# Side-chain chemistry at an antibody interface with a PASTA domain

The site posed a problem of mixed chemistry: acidic side chains and the exposed backbone of loops rich in glycine and proline lay beside small nonpolar patches. A binder had to cover this surface while compensating for the water stripped from its polar groups. The target was a PASTA domain-containing protein from Pseudonocardiaceae, and the binder was an antibody Fv.

Target sequence: MTHTEVPHLVGLTVRQARTTGHDAGVVVTSRDLDGPPLGELTWPGTWVVTAQDPAAGRRVPRGTPVMIDFEERPPVPG

Starting design: VH: QVQLVQSGAEVKKPGASVKVSCKAFGYTFTSYSIHWVRQAPGQGLEWVGWINGYSGNTNYAQKFQGRVTMTRDTSISTAYMELSRLRSDDTAVYYCARQSGDLGVMRIWGQGTMVTVSS VL: DIQMTQSPSSVSASVGDRVTIACRASESVYLILNWYQQRPGKAPQLLIYAANNLVSGVPSRFSGSGSGTDFTLTINSLQPEDFATYYCQQSWNIPLTFGGGTKLEIK

The predicted pose of the binder on its target:
């Protein structure tokens, strides 16, 4: 088994996206190689995936990096 | 700028221990893991293990399990690697390196610490 | 543990040449294979991550290819500053492991 299908990550929280990617055999990461891992960039709060590359549904080798963009979900107005 | 600065060279006898320090500058120490990689003279690179800067959790290559201890002091942004029961084939340059991103790559390296084990 | 085998162990080439370096993993590392350059007396420096992604600031004459167990680093139009030893490294499984290195000598 050498290939997998890129999962749909847009709209998931970054935490959900990382788990979904791992289960599919891809590595979800930010675009900034020099920066901290996603776990640090998306803490505290809730962060939602806004874009991914490669796109969902593409057949790729297992281990392919999937780069995501993300934004913090606004806190509920109090 | 981001850098890692290691302690100076060490000369040890077989059976002794050595503790190498790695001080981080220019970034939030607790946001990254530190890897330790060694290189015997004229030889290739060998991964020793890593420590998570925030949690202090470690993972060691099986070859070093039981002889290596990695720790850190977050108050001074410093990671440590201690290797015990030294033998001559532990003679090497020991590097610390910061993991960058999520792909297990080491982009920021210390200058290396020569540890010589000789009778 | 995943063993990484590099070949050749050394190579001599002239400025302007195209050089290829091979790296083979004992089991699949998928695309999670990185390349480092180490100049004499210096720490390693990352060139390529995840098989074929060039690190920002690395000259475009460097490229990587391969997947699974077989990987290649290529240097097109070799320059004098490319004199160094090159290492592949897998980060798919713990422990992380490196190839034995390829020393590139420029004539």
């Amino acid at each position: 088994m050498t290939h997998t299908e890129v999962p749909h990550l847009v709209g998931l929280t970054v935490r959900q996206a990382r788990t979904t990617g791992h289960d599919a055999g891809v590595v979800v990461t930010s675009r900034d190689l020099d920066g901290p891992p996603l776990g640090e960039l998306t803490w505290p709060g809730t962060w939602v995936v806004t874009a991914q590359d490669p796109a969902a549904g593409r057949r790729v080798p297992r281990g392919t990096p999937v780069m995501i963009d993300f934004e913090e979900r606004p806190p509920v107005p109090g | 700028q981001v850098q890692l600065v290691q302690s100076g060279a060490e000369v040890k006898k077989p059976g002794a221990s050595v503790k190498v320090s790695c001080k981080a500058f220019g970034y939030t120490f607790t946001s990254y893991s530190i890897h330790w990689v060694r290189q015997a003279p004229g030889q290739g690179l060998e991964w020793v293990g890593w420590i998570n800067g925030y949690s202090g959790n470690t993972n060691y290559a099986q070859k070093f399990q039981g002889r290596v201890t990695m720790t850190r002091d977050t108050s001074i942004s410093t990671a440590y690697m201690e290797l015990s029961r030294l033998r001559s084939d532990d003679t090497a340059v020991y590097y610390c390196a910061r993991q960058s991103g999520d792909l297990g790559v080491m982009r920021i390296w210390g200058q290396g610490t020569m540890v010589t084990v000789s009778s | 543990d995943i063993q990484m085998t590099q070949s050749p162990s050394s190579v001599s080439a002239s400025v302007g040449d195209r050089v290829t370096i091979a790296c083979r993993a004992s089991e699949s590392v998928y695309l999670i294979l990185n390349w480092y350059q180490q100049r004499p007396g210096k720490a390693p420096q990352l060139l390529i991550y995840a098989a074929n992604n060039l690190v920002s600031g690395v000259p475009s004459r460097f490229s990587g290819s391969g997947s699974g167990t077989d990987f290649t680093l290529t240097i097109n139009s070799l320059q004098p500053e490319d004199f160094a030893t090159y290492y592949c490294q897998q980060s798919w499984n713990i422990p992380l492991t490196f190839g034995g290195g390829t020393k590139l000598e420029i004539k």

Every structure and effect described here was predicted, and none came from measurement. Residues are numbered sequentially along each chain, with H: and L: marking the antibody's heavy and light chains and no prefix for the target. Each mutant was made from, and compared with, the best design so far, called the template.

## Heavy-chain loops along the stretch from Leu33 to Trp43

The first mutant carried asparagine in place of H:Tyr54, which had no stable target contact, and tyrosine in place of H:Val105, which rested against Leu33. Predicted affinity rose, and both substitutions entered the template. H:Asn54 formed backbone-mediated hydrogen bonds with Glu40 and Trp43 and lay against Trp43, while H:Tyr105 bonded to Asp34 and the Leu33 backbone. H:Ser33 and H:Asn52 also gained bonds, to Glu40 and Gly39 respectively, although H:Arg98 lost its bond to Asp34. Better pairing of the target's polar groups probably helped, but neither substitution could be credited alone.

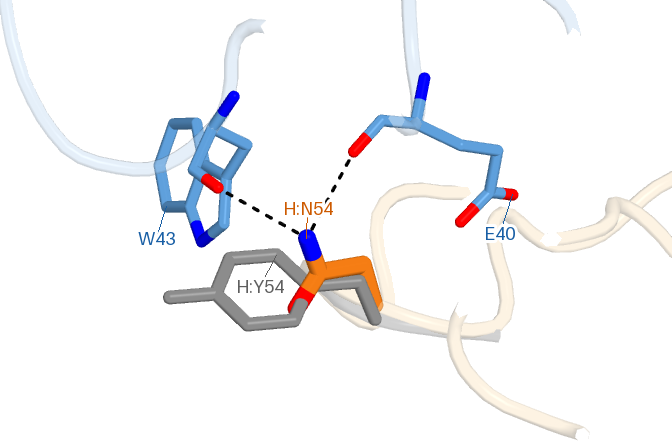
Asparagine (orange) in place of H:Tyr54 (gray), with target Glu40 and Trp43 (blue) and the old binder laid onto the new pose. Here and below, any dashes link polar atoms that lie close in one sampled model; only those that persist from model to model count as bonds in the text.

Leucine was next put in place of H:Gly53, whose backbone donated a hydrogen bond to Glu40. Predicted affinity rose sharply, and this mutant became the template. The leucine kept that bond and added no contact of its own. H:Asn54 gained a side-chain bond to Glu40 but lost its bond to Trp43, and the H:Ser33 backbone released Glu40. These exchanges did not explain so large a gain; leucine, being less flexible than glycine, may have steadied the loop.

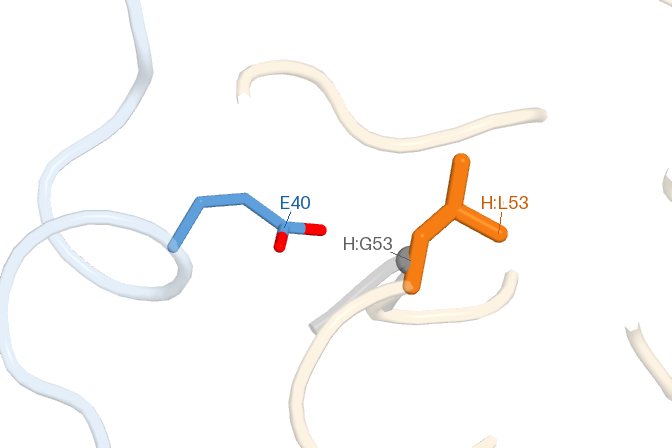
Leucine in place of H:Gly53, with target Glu40.

Leucine was also tested in place of H:Ser33, whose hydroxyl bonded to Glu40. The result was a steep fall in predicted affinity. The leucine touched Pro37 but could not bond to the carboxylate, and H:Asn52 and H:Asn54 lost bonds to Gly39 and Glu40. The added nonpolar contact was apparently a poor exchange for this polar network.

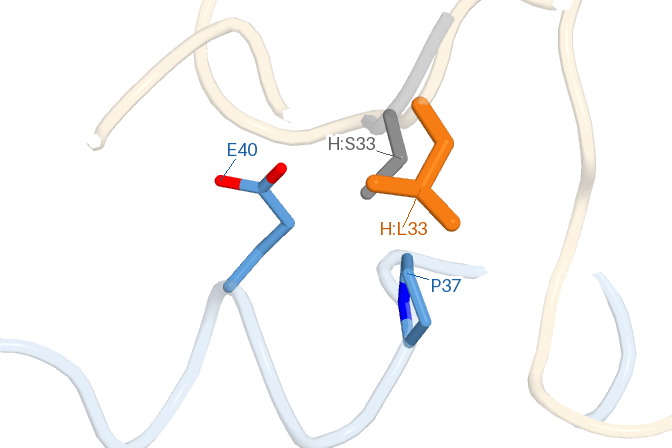
Leucine in place of H:Ser33, with target Pro37 and Glu40.

Another mutant had histidine in place of H:Ser33, the same partner of Glu40, and leucine in place of H:Gln99, which only grazed Pro37. Predicted affinity fell sharply. The histidine leaned on Pro37, H:Leu99 found no lasting partner, and H:Asn52, H:Leu53 and H:Asn54 lost bonds to Gly39 or Glu40. Both larger residues tried at H:33 thus disturbed the same region, suggesting limited room, though H:Leu99 may have contributed here.

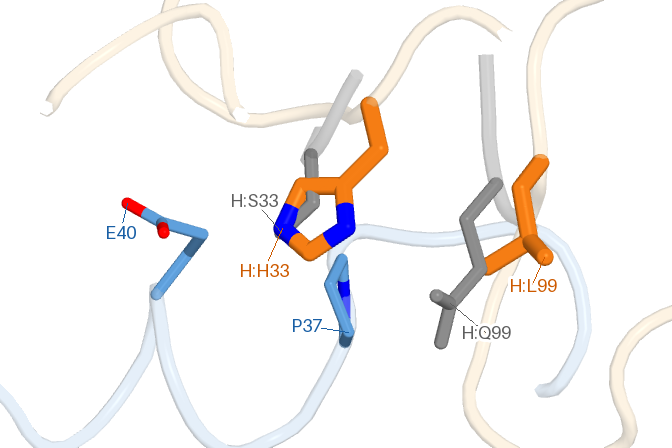
Histidine in place of H:Ser33 and leucine in place of H:Gln99, with target Pro37 and Glu40.

Tryptophan in place of H:Ser31, which touched Pro36, was combined with valine in place of H:Ser55, which touched Trp43. A large fall in predicted affinity followed. The tryptophan reached no new partner, the valine lost Trp43, and bonds from H:Asn52 and H:Asn54 to the target backbone disappeared. A branched residue may have fitted poorly at H:55, but its effect was not isolated.

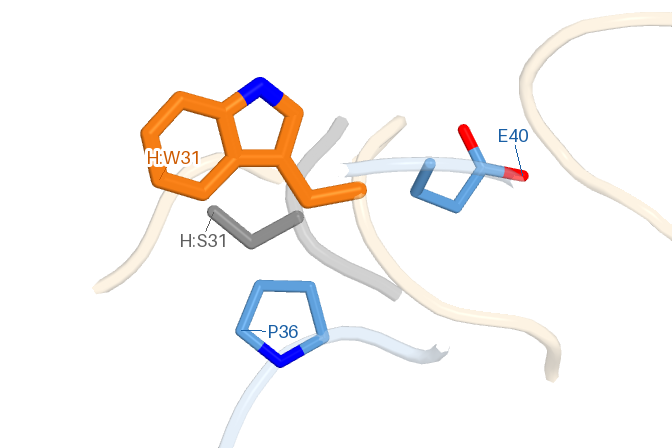
Tryptophan in place of H:Ser31, with target Pro36 and Glu40.

## The light-chain patch near His22

One mutant carried glutamine in place of L:Leu31, which contacted Gly63, and leucine in place of L:Trp92, which covered His22, Gly25, Val26 and Val27 and bonded to His22 through its backbone. Predicted affinity fell. The glutamine engaged the stretch from Pro61 to Thr64, but L:Leu92 made no stable contact, and heavy-chain bonds to Gly39 and Glu40 were lost. Removing the broad indole ring probably cost more than the glutamine returned.

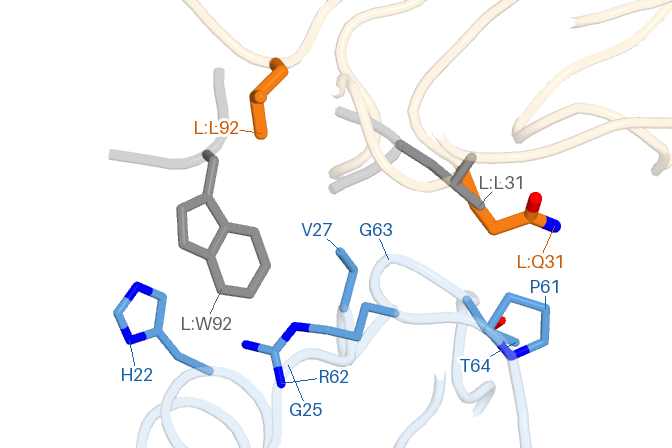
Glutamine in place of L:Leu31 and leucine in place of L:Trp92, with target His22, Gly25, Val27 and Pro61 to Thr64.

## Around the carboxylates of Asp34 and Glu40

Histidine was put in place of H:Arg107, which formed a salt bridge with Asp34. With this single substitution, predicted affinity fell. The histidine had no steady partner and the other contacts were unchanged, so the likely cause was that a shorter, mostly neutral side chain could not maintain the ion pair.

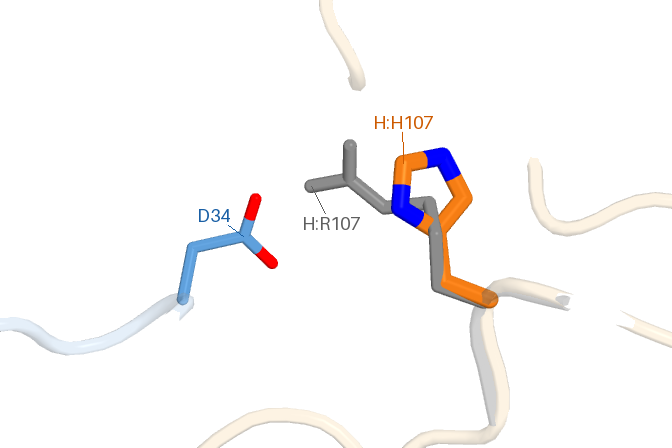
Histidine in place of H:Arg107, with target Asp34.

The next mutant had histidine in place of H:Tyr32, which lay over Gly35 and Pro36, and arginine in place of H:Asn52, which touched Glu40 and bonded to the Gly39 backbone. It showed a fall in predicted affinity. The histidine preserved the tyrosine's contacts. The arginine lay along Gly39 and Glu40 without the hydrogen bond and approached Arg18, where repulsion between positive charges may have offset any attraction to Glu40.

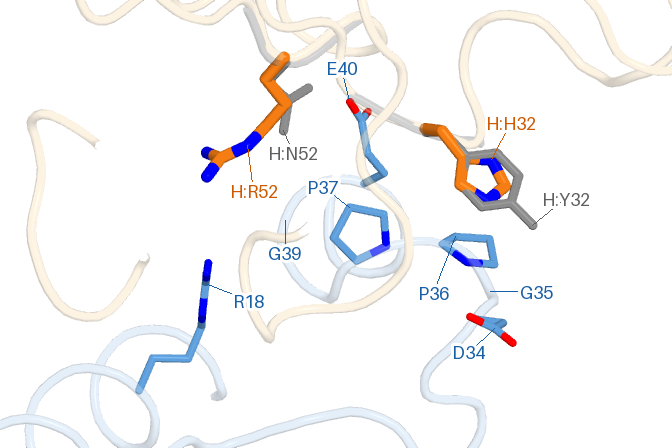
Histidine in place of H:Tyr32 and arginine in place of H:Asn52, with target residues including Arg18, Gly35, Pro36, Gly39 and Glu40.

Glutamate in place of H:Asn54, which bonded to Glu40 and touched Trp43, was paired with threonine in place of L:Ile32, which contacted Val27 and Gly63. Predicted affinity fell far below the template's. The glutamate stayed against Glu40 and Trp43 but hydrogen-bonded only through its backbone, and the threonine merely brushed Val27. Adjacent carboxylates and reduced nonpolar contact were both plausible causes.

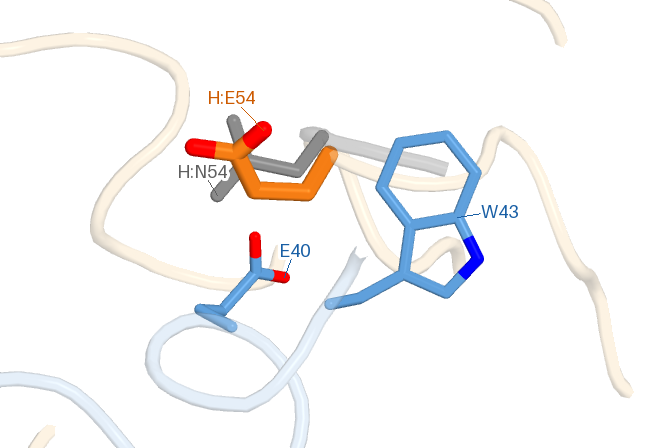
Glutamate in place of H:Asn54, with target Glu40 and Trp43.

Asparagine in place of H:Thr30, which scarcely reached Glu40, was tested with histidine in place of H:Arg107, the salt-bridge partner of Asp34. Predicted affinity fell. H:Asn30 remained peripheral, and the salt bridge was lost. Because the outcome resembled that of H:His107 alone, the histidine probably accounted for it.

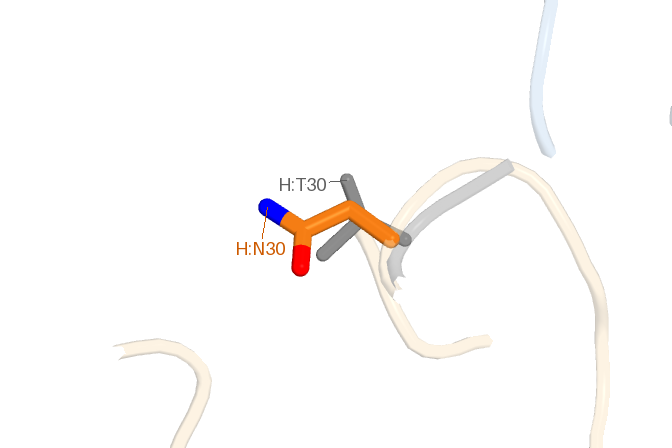
Asparagine in place of H:Thr30, with no target residue near enough to be drawn.

Lysine was introduced in place of both H:Asn52, which bonded to Gly39 and touched Glu40, and L:Asn93, which bonded to His22. The fall in predicted affinity was large. Neither lysine held a target contact, and H:Ser33, H:Leu53 and H:Asn54 lost bonds to Glu40. Long, flexible cations seemed unable to reproduce the asparagines' short-range bonds, although the cost could not be divided between the sites.

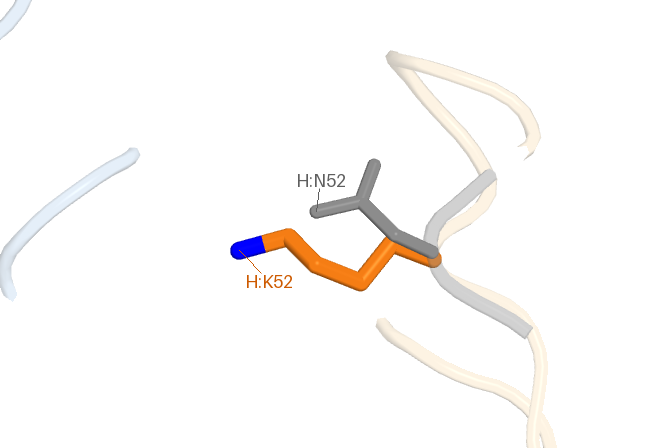
Lysine in place of H:Asn52, with the old binder laid onto the new pose and no target residue near enough to be drawn.

A further mutant carried serine in place of H:Asn52, the partner of Gly39 and Glu40, and arginine in place of H:Gly104, which had no stable contact. Predicted affinity rose, and the template took on both substitutions. The serine bonded directly to Glu40, while H:Ser33, H:Leu53 and the H:Asn54 side chain gave up bonds to that carboxylate. H:Asn54 regained its bond to the Trp43 backbone, H:Asp102 bonded to Thr29, and H:Tyr105 settled against Asp34. A small hydroxyl may have allowed a better arrangement around Glu40. H:Arg104 had no lasting partner, but an indirect contribution could not be excluded.

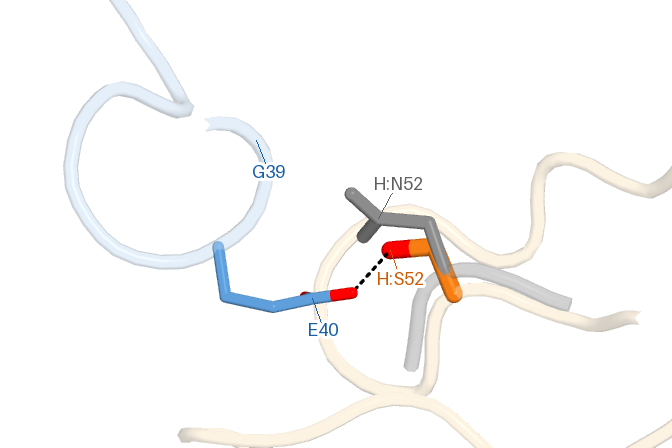
Serine in place of H:Asn52, with target Gly39 and Glu40.

## Ring contacts at His22, Pro36 and Trp43

Asparagine in place of H:Tyr32, which covered Gly35 and Pro36, was combined with glutamine in place of L:Trp92, which covered His22 and Gly25 to Val27. Predicted affinity fell steeply. The asparagine made only glancing contacts, the glutamine made no stable ones, and H:Asn54 lost its bonds to Glu40 and Trp43. Removing a flat ring from each chain probably loosened the interface beyond the substituted sites.

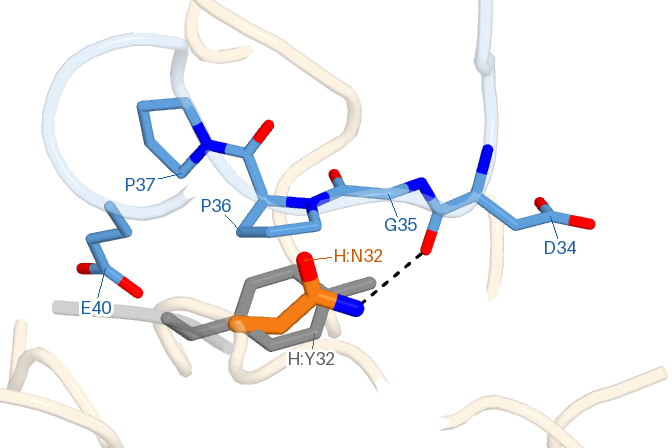
Asparagine in place of H:Tyr32, with target Asp34 to Pro37 and Glu40.

The following mutant had threonine in place of H:Ser55, which touched Trp43, and phenylalanine in place of L:Trp92, which lay across the His22 patch. There was a sharp fall in predicted affinity. Neither new residue kept a steady contact, and H:Ser52 and H:Asn54 lost bonds to Glu40. Both substitutions preserved chemical class, which suggested that size and shape mattered at one or both positions.

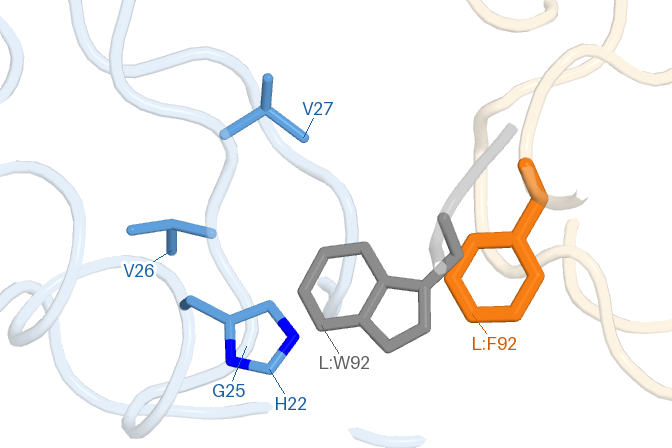
Phenylalanine in place of L:Trp92, with target His22, Gly25, Val26 and Val27.

## The heavy-chain CDR3 at Arg18 and Thr29

Phenylalanine was put in place of H:Asp102, which formed a salt bridge with Arg18, bonded to Thr29 and the Leu38 backbone, and touched Pro37. Predicted affinity fell greatly, and the mutant could not be placed reliably on the target. No new contacts could therefore be assigned, but a bulky ring with no charge or hydrogen-bonding groups was presumably incompatible with this polar site.

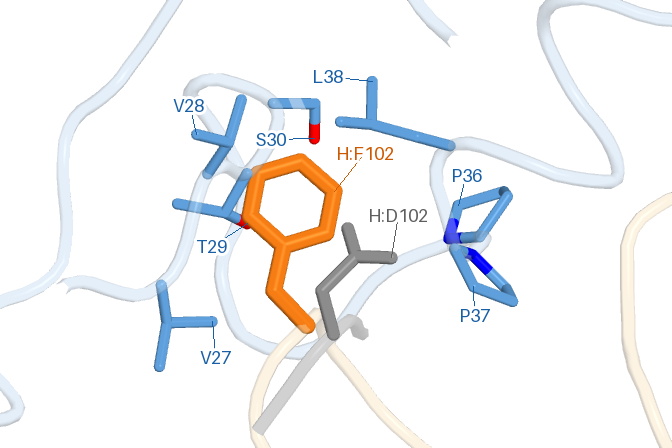
Phenylalanine in place of H:Asp102, laid onto the earlier design's pose, with target Val27 to Ser30 and Pro36 to Leu38.

Phenylalanine in place of H:Asp102, the partner of Arg18 and Thr29, was then paired with aspartate in place of H:Ser31, which touched Pro36. Predicted affinity again fell sharply, and the binding geometry remained uncertain. A carboxylate added on another loop evidently did not make up for the one removed.

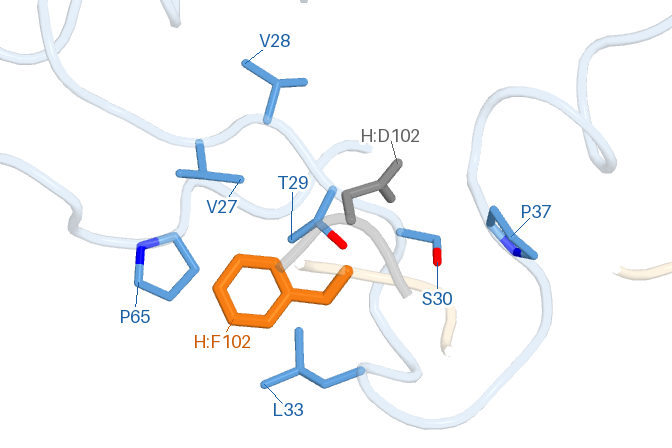
Phenylalanine in place of H:Asp102, with target Val27 to Ser30, Leu33, Pro37 and Pro65.

## The flanks of the interface

Aspartate in place of H:Ser31, beside Pro36, was also combined with leucine in place of L:Trp92, which spanned His22 and Gly25 to Val27. This mutant's predicted affinity fell. The aspartate retained Pro36, whereas the leucine only skimmed His22. L:Tyr30 picked up Gly25 and Gly63, but apparently did not replace the surface that the tryptophan had covered.

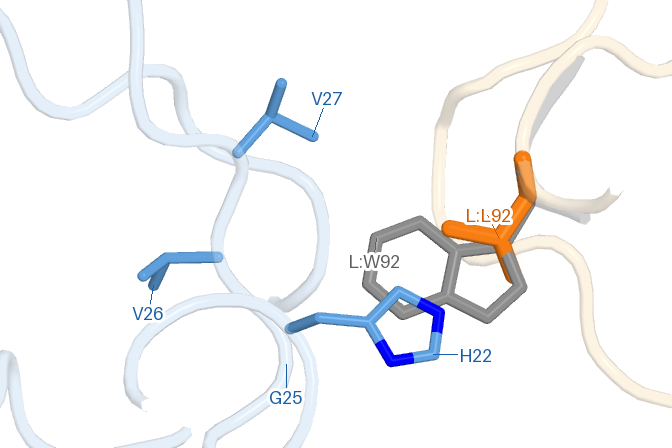
Leucine in place of L:Trp92, with target His22, Gly25, Val26 and Val27.

Proline in place of H:Ser55, which touched Trp43, was tested with aspartate in place of L:Asn93, which bonded to His22. Predicted affinity fell by a wide margin. The proline still met Trp43, but H:Ser52 and H:Asn54 lost bonds to the loop bearing Glu40 and Trp43, and the aspartate lost His22. Proline's constrained backbone may have distorted its loop, though the light-chain substitution could also have been responsible.

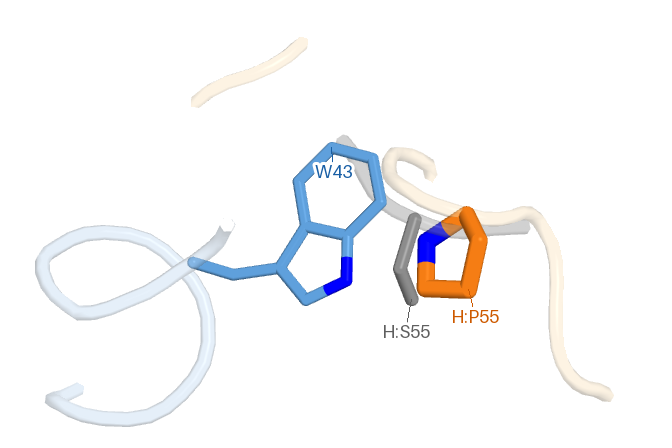
Proline in place of H:Ser55, with target Trp43.

## The interface as a whole

The best design carried serine in place of H:Asn52, leucine in place of H:Gly53, asparagine in place of H:Tyr54, arginine in place of H:Gly104 and tyrosine in place of H:Val105, with the light chain unchanged. Its predicted affinity was far above that of the starting design, and its interface was modelled with confidence.

Final design: VH: QVQLVQSGAEVKKPGASVKVSCKAFGYTFTSYSIHWVRQAPGQGLEWVGWISLNSGNTNYAQKFQGRVTMTRDTSISTAYMELSRLRSDDTAVYYCARQSGDLRYMRIWGQGTMVTVSS VL: DIQMTQSPSSVSASVGDRVTIACRASESVYLILNWYQQRPGKAPQLLIYAANNLVSGVPSRFSGSGSGTDFTLTINSLQPEDFATYYCQQSWNIPLTFGGGTKLEIK

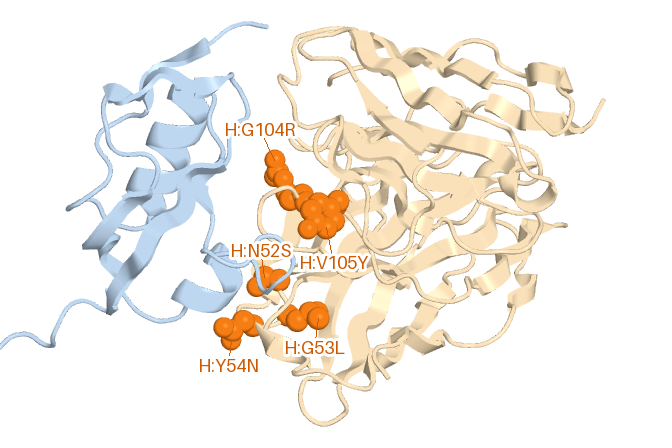
The whole final complex, with the target pale blue, the binder pale orange and the side chains that differ from the start as orange spheres.

The predictions favored a carboxylate at H:102, facing Arg18, Thr29 and the Leu38 backbone, and small, neutral, polar residues around Glu40 and Trp43: serine at H:33, H:52 and H:55, and asparagine at H:54. Leucine at H:53 gave the only gain traced to a single substitution, possibly through loop shape. Near Asp34, the predictions favored tyrosine at H:105 and arginine over histidine at H:107, although that salt bridge was not among the final contacts. Nonpolar coverage came from tryptophan at L:92, a ring at H:32 and aliphatic residues at H:103 and L:32, with L:Asn93 adding a bond to His22.

The predictions argued against a bulky nonpolar residue at H:102, larger side chains at H:33, long cations at H:52, an acid at H:54, branching or proline at H:55, smaller residues at L:92 and charge at L:93. Only the first two of these rested on single substitutions; the others were inferred from paired changes and were less certain.